Researcher: The starting antibody Fv covers one face of a helix near the target's N-terminus, along with the loop that follows. The target is a VRR-NUC domain-containing protein from Mammaliicoccus, possibly just one domain of it.

Target: MAGPEKKVELAIIKWLESYNGKDGPPYHTVVYKIHGGSQFQKSGIPDILCSYFGHFVAIEVKRPDGKGELSTNQIINLIKINMSGGIGIVAKSLDEVKQRLSEHGIYKPNPETYASRSTQRITEEHINGFRDI

Starting design: VH: EVQLQESGPSLVKPSQTLSLTCSVTGDSVTSDDWSWIRKFPGNKLEYMGYIKDNGYIYYHPSLKSRISITRDTSKNQYYLQLNSVTTEDTATYYCARGDLEYWGQGTSVTVSS VL: DIVLTQSPATLSVTPGDSVSLSCRASQSVEFFLHWYQQKSHESPRLLIKYADDRESGIPSRFSGSGSGTDFTLSINSVETEDFGMYFCQQDDDKPYTFGGGTKLEIK

The two are predicted to dock like this:
Amino acid sequence: MAGPEKKVELAIIKWLESYNGKDGPPYHTVVYKIHGGSQFQKSGIPDILCSYFGHFVAIEVKRPDGKGELSTNQIINLIKINMSGGIGIVAKSLDEVKQRLSEHGIYKPNPETYASRSTQRITEEHINGFRDI
Amino acid sequence: EVQLQESGPSLVKPSQTLSLTCSVTGDSVTSDDWSWIRKFPGNKLEYMGYIKDNGYIYYHPSLKSRISITRDTSKNQYYLQLNSVTTEDTATYYCARGDLEYWGQGTSVTVSS
Amino acid sequence: DIVLTQSPATLSVTPGDSVSLSCRASQSVEFFLHWYQQKSHESPRLLIKYADDRESGIPSRFSGSGSGTDFTLSINSVETEDFGMYFCQQDDDKPYTFGGGTKLEIK
Repeated sequence: MAGPEKKVELAIIKWLESYNGKDGPPYHTVVYKIHGGSQFQKSGIPDILCSYFGHFVAIEVKRPDGKGELSTNQIINLIKINMSGGIGIVAKSLDEVKQRLSEHGIYKPNPETYASRSTQRITEEHINGFRDI
Repeated sequence: EVQLQESGPSLVKPSQTLSLTCSVTGDSVTSDDWSWIRKFPGNKLEYMGYIKDNGYIYYHPSLKSRISITRDTSKNQYYLQLNSVTTEDTATYYCARGDLEYWGQGTSVTVSS
Repeated sequence: DIVLTQSPATLSVTPGDSVSLSCRASQSVEFFLHWYQQKSHESPRLLIKYADDRESGIPSRFSGSGSGTDFTLSINSVETEDFGMYFCQQDDDKPYTFGGGTKLEIK
């Protein structure tokens, strides 16, 4: 059974994916869950990295009870993300994630307009190029 | 405290459009996701769809061709419209807040000639 | 679609008995499985979220367990106010679905 932090993490992922169609378009978010790796993996990578309606969002999930501190590397990574124009978030709950995204004034695109700017057309060209071999 | 109240007709004729209103108090319809659920005779529940805080909408695939969920932020209400109803749409209809921890009281709708 | 199968369909008990209600999913829903109670003439009430997290205000005699495909709602020492319908619901994958329910009734 996953601990409290893991349940919050998965709730956030489910919420982010709830903007997407089942088994196909639309894709308003792309979500990557970062698992702990070997001792040689870079430390401090946020738990969740995602594209959220065209914005780079990185989320460090903390326990709902407030236990646990950010490591130095976690703090540095979040600072770098924010300075580069991304959105670094520390949250104990899904509600905090929603609040932080709202504070950033995240673009709320018309789905038709946003989908027409997707990279899908470019991706199809890459796939077709490989198949011409 | 969050309260939800469904309103609309209790009887609708086949082939007509069912229109229901959910009035929300104690919270804003733009602060969370809002759902419609129905309960058929025989205690079968169906999750019909939701509207998200930013207006993105999801519909159950079986209803997609005839369902509409909308909202009016100035009235703090959201709506269900179900077109071309049949007797199989007879159910108790509930509105609910996105995590389904707050439900309306439910409104019974019969589709009959 | 993920099918949630609840058993038994009906459970007849005397107040004071302890009971377990089963919900099985046709594929893993991890812990995105929630339990609701619905009494006669009332709307559903959330009891347990995320398999085992009791909702605020729900008596401690209610508990949930399981993950993946097999989930259990336990009621320790049933009280007269507990009789009614119990539903499980998953929101891991669309469309979100409910189980067929278990009716808890007085023997």

What does that surface offer?

Modeller: Lysines mixed with hydrophobic side chains. The light chain sets carboxylates against K7, K14 and K22, and phenylalanines around L10. The heavy chain's CDR-H2 loop meets S18 and Y19. H: and L: mark the binder's heavy and light chains, residues without a prefix are the target's, and numbering is sequential along each chain. All structures and outcomes here are computed, so none is a measurement.

Researcher: True or false: L:F32→W, in CDR-L1, would boost predicted affinity.

Modeller: False, predicted affinity drops sharply. L:F32 rests against L10 and K14, and with tryptophan there the complex cannot be modelled reliably. The larger ring may not fit against the helix. The starting design remains the running best.

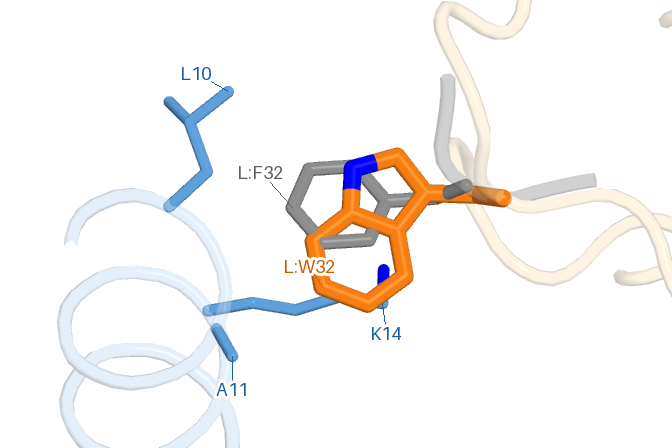
L:F32→W beside L10, A11 and K14, with the old side chain gray, the new one orange and target residues blue. Each close-up shows one of several predicted models, with close polar atoms joined by dashes; the discussion ignores those that don't recur across predictions.

Researcher: Following L:K94→H, in CDR-L3, how does the binder compare with the running best?

Modeller: It is predicted to bind better, and becomes the running best. The lysine hydrogen-bonds to the N20 backbone. Histidine gives that up, keeps the backbone hydrogen bond to K22 and adds packing against it. A mostly neutral ring plausibly suits a lysine neighbour better than another positive charge does. Other contacts shift too, including a new salt bridge from H:D53 to K108, so the benefit may not all be local.

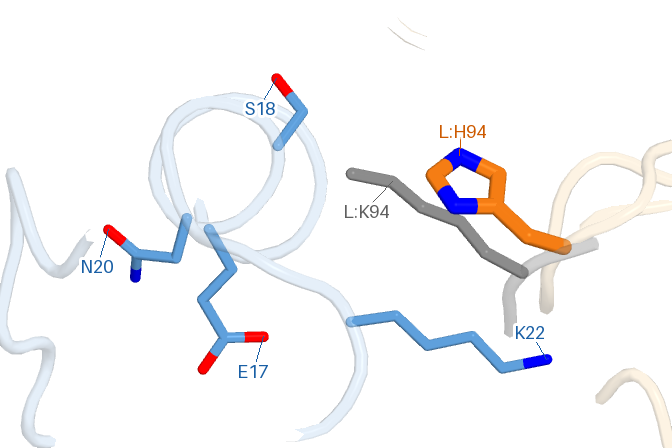
L:K94→H with E17, S18, N20 and K22.

Researcher: Would H:K52→S together with H:D53→N, both in CDR-H2, be a gain or a loss?

Modeller: A large predicted loss, so neither is kept. H:K52 hydrogen-bonds to S18 and lies against S18 and Y19, while H:D53 hydrogen-bonds to Y19 and pairs with K108. Serine shortens the reach and asparagine removes a charge, but the variant has no dependable placement, and the two effects cannot be separated.

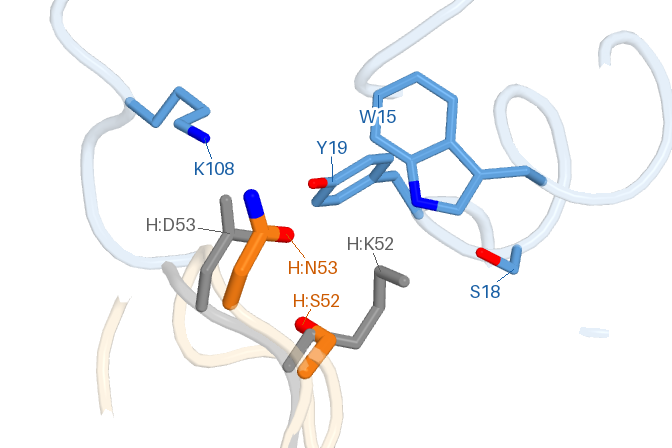
H:K52→S and H:D53→N laid onto the earlier design's pose, with W15, S18, Y19 and K108.

Researcher: Does L:F32→H leave binding unchanged?

Modeller: No, predicted binding goes far down, and phenylalanine stays. In the running best it touches L10, A11 and K14; with histidine, the docking is too uncertain to read. Since both a larger ring and a smaller, more polar one fare badly, I infer that this patch needs phenylalanine's combination of size and hydrophobicity.

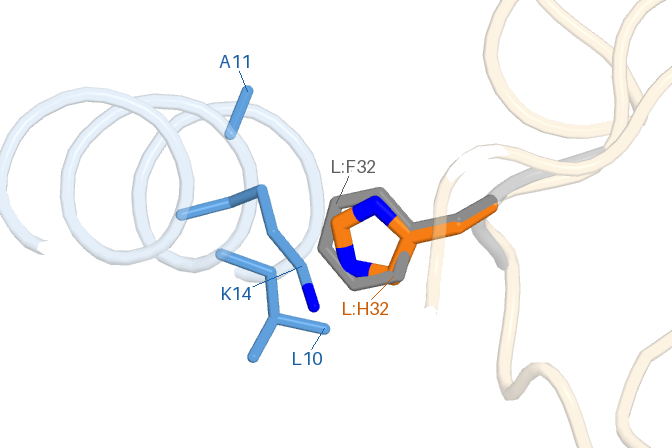
L:F32→H laid onto the earlier design's pose, with L10, A11 and K14.

Researcher: Does H:K52→W strengthen the binder's hold on the target?

Modeller: No, the predicted hold is much weaker, and the mutation is dropped. No trustworthy arrangement emerges, but this time position 52 changes alone. Lysine offers a slender chain to lie along Y19 and an amine to reach S18, a combination that neither bulky tryptophan nor short serine is likely to reproduce.

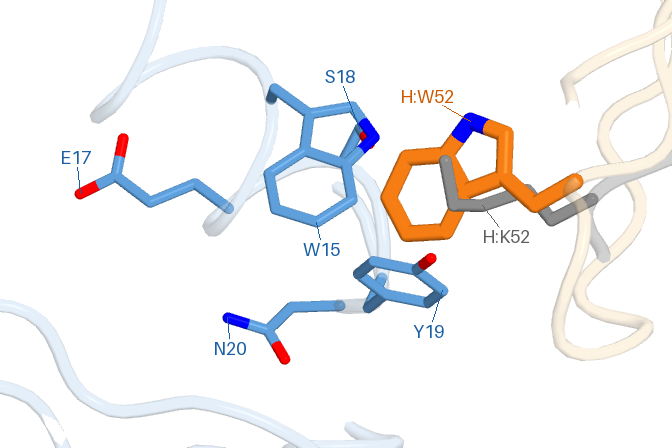
H:K52→W laid onto the earlier design's pose, with W15, E17, S18, Y19 and N20.

Researcher: I'm curious whether L:D93→Q, in CDR-L3, leaves the target bound more firmly than the running best does.

Modeller: No, about as firmly in the prediction, so the running best stands. L:D93 starts out in a salt bridge with K22, but by now only grazes it, and glutamine makes no consistent contact. There is apparently little to lose here. Elsewhere, H:N54 gains a hydrogen bond to the P109 backbone while L:D92 loses its backbone hydrogen bond to K14.

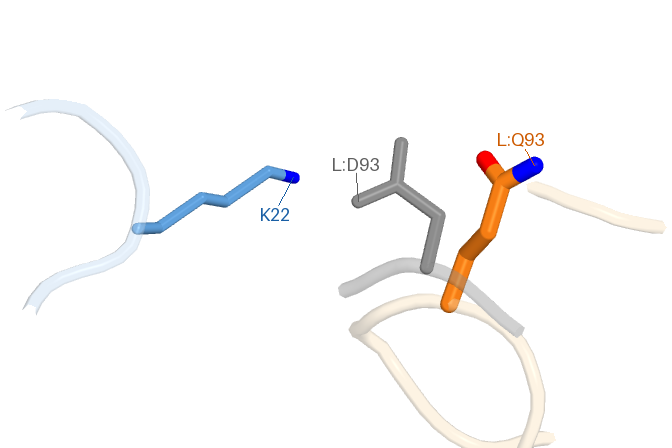
L:D93→Q with K22.

Researcher: True or false: H:D53→P would raise predicted affinity.

Modeller: True, predicted affinity goes up, and this becomes the running best. The aspartate's contacts with Y19 and K108 disappear, and proline packs against W15 instead. In CDR-H1, H:D33 gains a hydrogen bond to W15, and H:D32 settles against K98, though close to the like-charged D95. Proline's nonpolar ring suits a tryptophan surface and may also stiffen the loop. The aspartate's polar contacts appear to be replaceable.

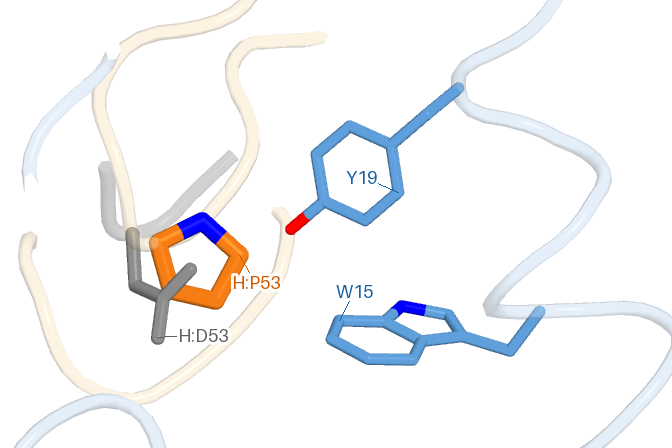
H:D53→P with W15 and Y19, the old binder laid onto the new pose.

Researcher: Following L:F31→A plus L:F32→W, both in CDR-L1, how does the variant compare?

Modeller: It is predicted to bind far worse, and is discarded. L:F31 covers K7 and L10, next to L:F32 on L10, A11 and K14, and with both replaced the binder finds no convincing position. Shrinking the neighbour does not rescue tryptophan. Because tryptophan is already damaging alone, this says little about alanine itself.

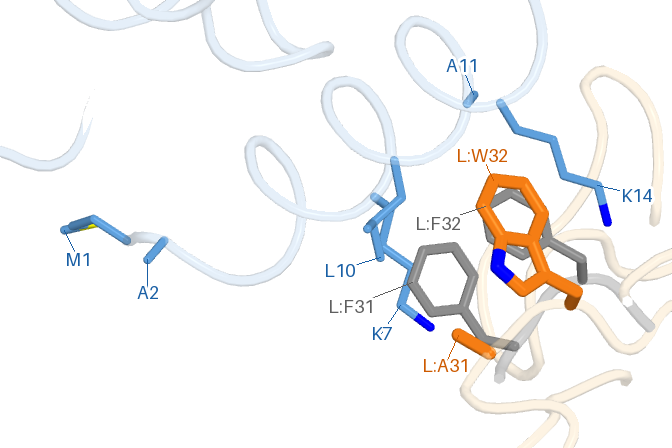
L:F31→A and L:F32→W with M1, A2, K7, L10, A11 and K14.

Researcher: Would H:K52→V with H:Y56→H, both in CDR-H2, be a gain or a loss?

Modeller: A large loss in predicted binding, and both are set aside. H:K52 now lies against W15 and Y19 while still bonding to S18. H:Y56 hydrogen-bonds to the Y19 backbone and touches Y19, H28 and F53. The variant's own contacts are too uncertain to describe. Valine lacks lysine's reach and amine, which fits the earlier results at 52, but histidine could contribute too.

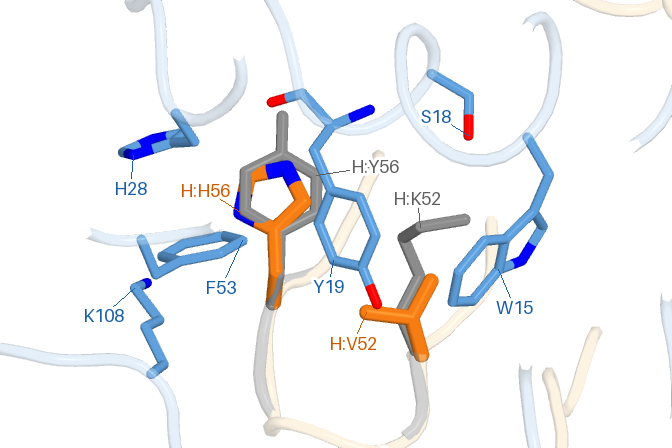
H:K52→V and H:Y56→H laid onto the earlier design's pose, with W15, S18, Y19, H28, F53 and K108.

Researcher: Does H:D99→E in CDR-H3, combined with L:D92→A in CDR-L3, leave binding unchanged?

Modeller: No, predicted binding goes up, and both enter the running best. H:D99 sits unfavorably near D95. Glutamate is still near it but, being a methylene longer, also forms a salt bridge with K98. Meanwhile L:A92 only brushes K14, and L:D91 takes over the salt bridge and backbone hydrogen bond that L:D92 had with that lysine. The new pairing with K98 is a plausible explanation, but neither mutation is tested alone.

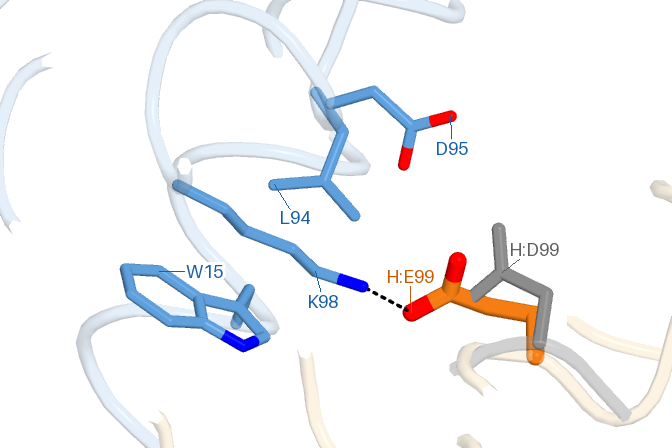
H:D99→E with W15, L94, D95 and K98.

Researcher: Does L:F31→M strengthen the hold on the target?

Modeller: Yes, it strengthens predicted binding and is carried forward. Methionine keeps phenylalanine's packing on K7 and L10 and extends it to A11. In CDR-L2, L:D53 gains packing on K7, while L:Y50 loses its backbone hydrogen bond to that residue. A flexible hydrophobic chain probably follows the helix surface more closely than a rigid ring does here.

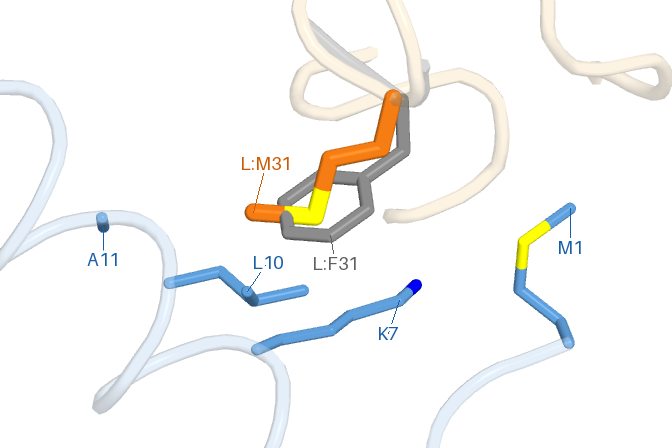
L:F31→M with M1, K7, L10 and A11.

Researcher: I wonder whether H:N54→Y, in CDR-H2, leaves the target more firmly bound.

Modeller: No, far less firmly in the prediction, so asparagine stays. By now H:N54 nestles against Y19, F53 and G105, hydrogen-bonds to Y52 and the G105 backbone, and pairs backbone to backbone with Y107. Tyrosine trades all that for packing on I106, and H:K52 also loses contact with W15. New light-chain hydrogen bonds to K7 and K14 do not compensate. This niche seems to need a compact polar side chain.

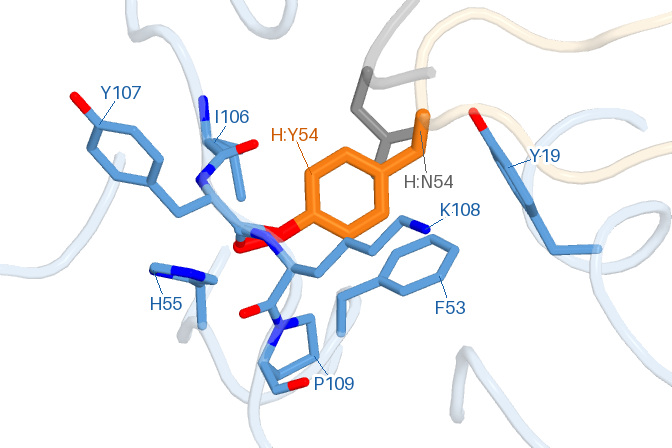
H:N54→Y with Y19, F53, H55, I106, Y107, K108 and P109.

Researcher: True or false: H:E99→Y would improve predicted affinity.

Modeller: False, predicted affinity falls steeply, and glutamate is retained. Tyrosine removes the like-charge pairing with D95, which it only skims, but forfeits the salt bridge to K98. L:D53 also loses its packing and salt bridge with K7. Reaching K98 seems to matter more than avoiding D95, although that distant loss may share the blame.

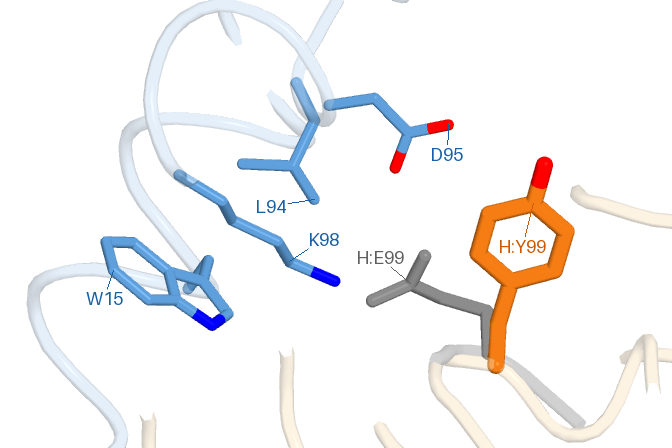
H:E99→Y with W15, L94, D95 and K98.

Researcher: Following L:D53→Q in CDR-L2 and L:D91→Y in CDR-L3, how does binding compare with the running best?

Modeller: It is predicted to be worse, and neither is kept. The aspartates form salt bridges with K7 and K14 respectively, whereas their neutral replacements make only glancing contact. L:A92 picks up a backbone hydrogen bond to K14, but H:E99 loses K98 and L:M31 loses A11. Losing charge pairing is the likely cause, though it cannot be assigned to either mutation.

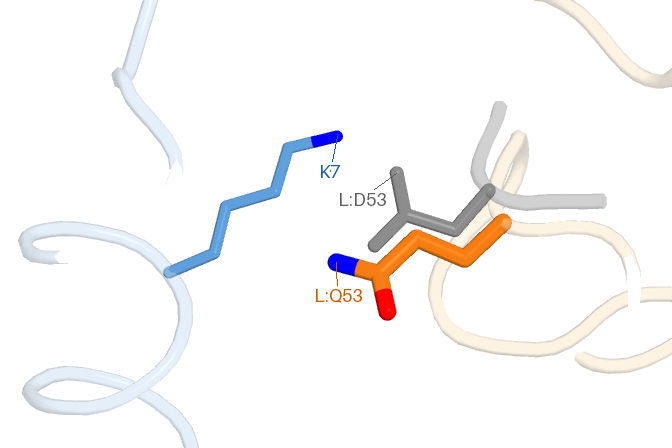
L:D53→Q with K7.

Researcher: Which design comes out best overall?

Modeller: The one carrying H:D53→P, H:D99→E, L:F31→M, L:D92→A and L:K94→H. It is predicted to bind far better than the start, with a confidently modelled interface.

Final design: VH: EVQLQESGPSLVKPSQTLSLTCSVTGDSVTSDDWSWIRKFPGNKLEYMGYIKPNGYIYYHPSLKSRISITRDTSKNQYYLQLNSVTTEDTATYYCARGELEYWGQGTSVTVSS VL: DIVLTQSPATLSVTPGDSVSLSCRASQSVEMFLHWYQQKSHESPRLLIKYADDRESGIPSRFSGSGSGTDFTLSINSVETEDFGMYFCQQDADHPYTFGGGTKLEIK

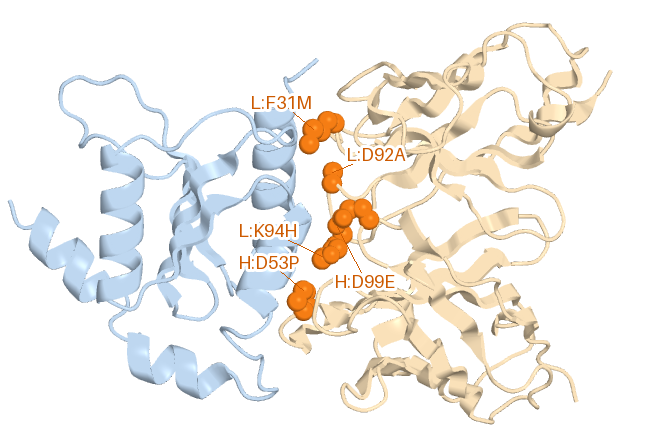
The whole final complex, with the target pale blue, the binder pale orange and side chains that differ from the start as orange spheres.

Researcher: So what does this target want from a binder?

Modeller: The predictions favor carboxylates that reach its lysines: L:D52 and L:D53 for K7, L:D91 for K14, and H:D32 and H:E99 for K98. The patch around L10 and A11 favors flexible methionine at L:31 and phenylalanine at L:32. Around W15, S18 and Y19, they favor a long, slender lysine at H:52, nonpolar proline at H:53 and a compact, hydrogen-bonding asparagine at H:54. H:Y56 packs alongside, though it is never changed alone. Beside K22, histidine at L:94 is preferred to lysine, while L:93 tolerates losing its charge.

They argue against tryptophan or histidine at L:32, replacing H:K52, putting tyrosine at H:54 or H:99, and neutralizing L:D53 and L:D91 together.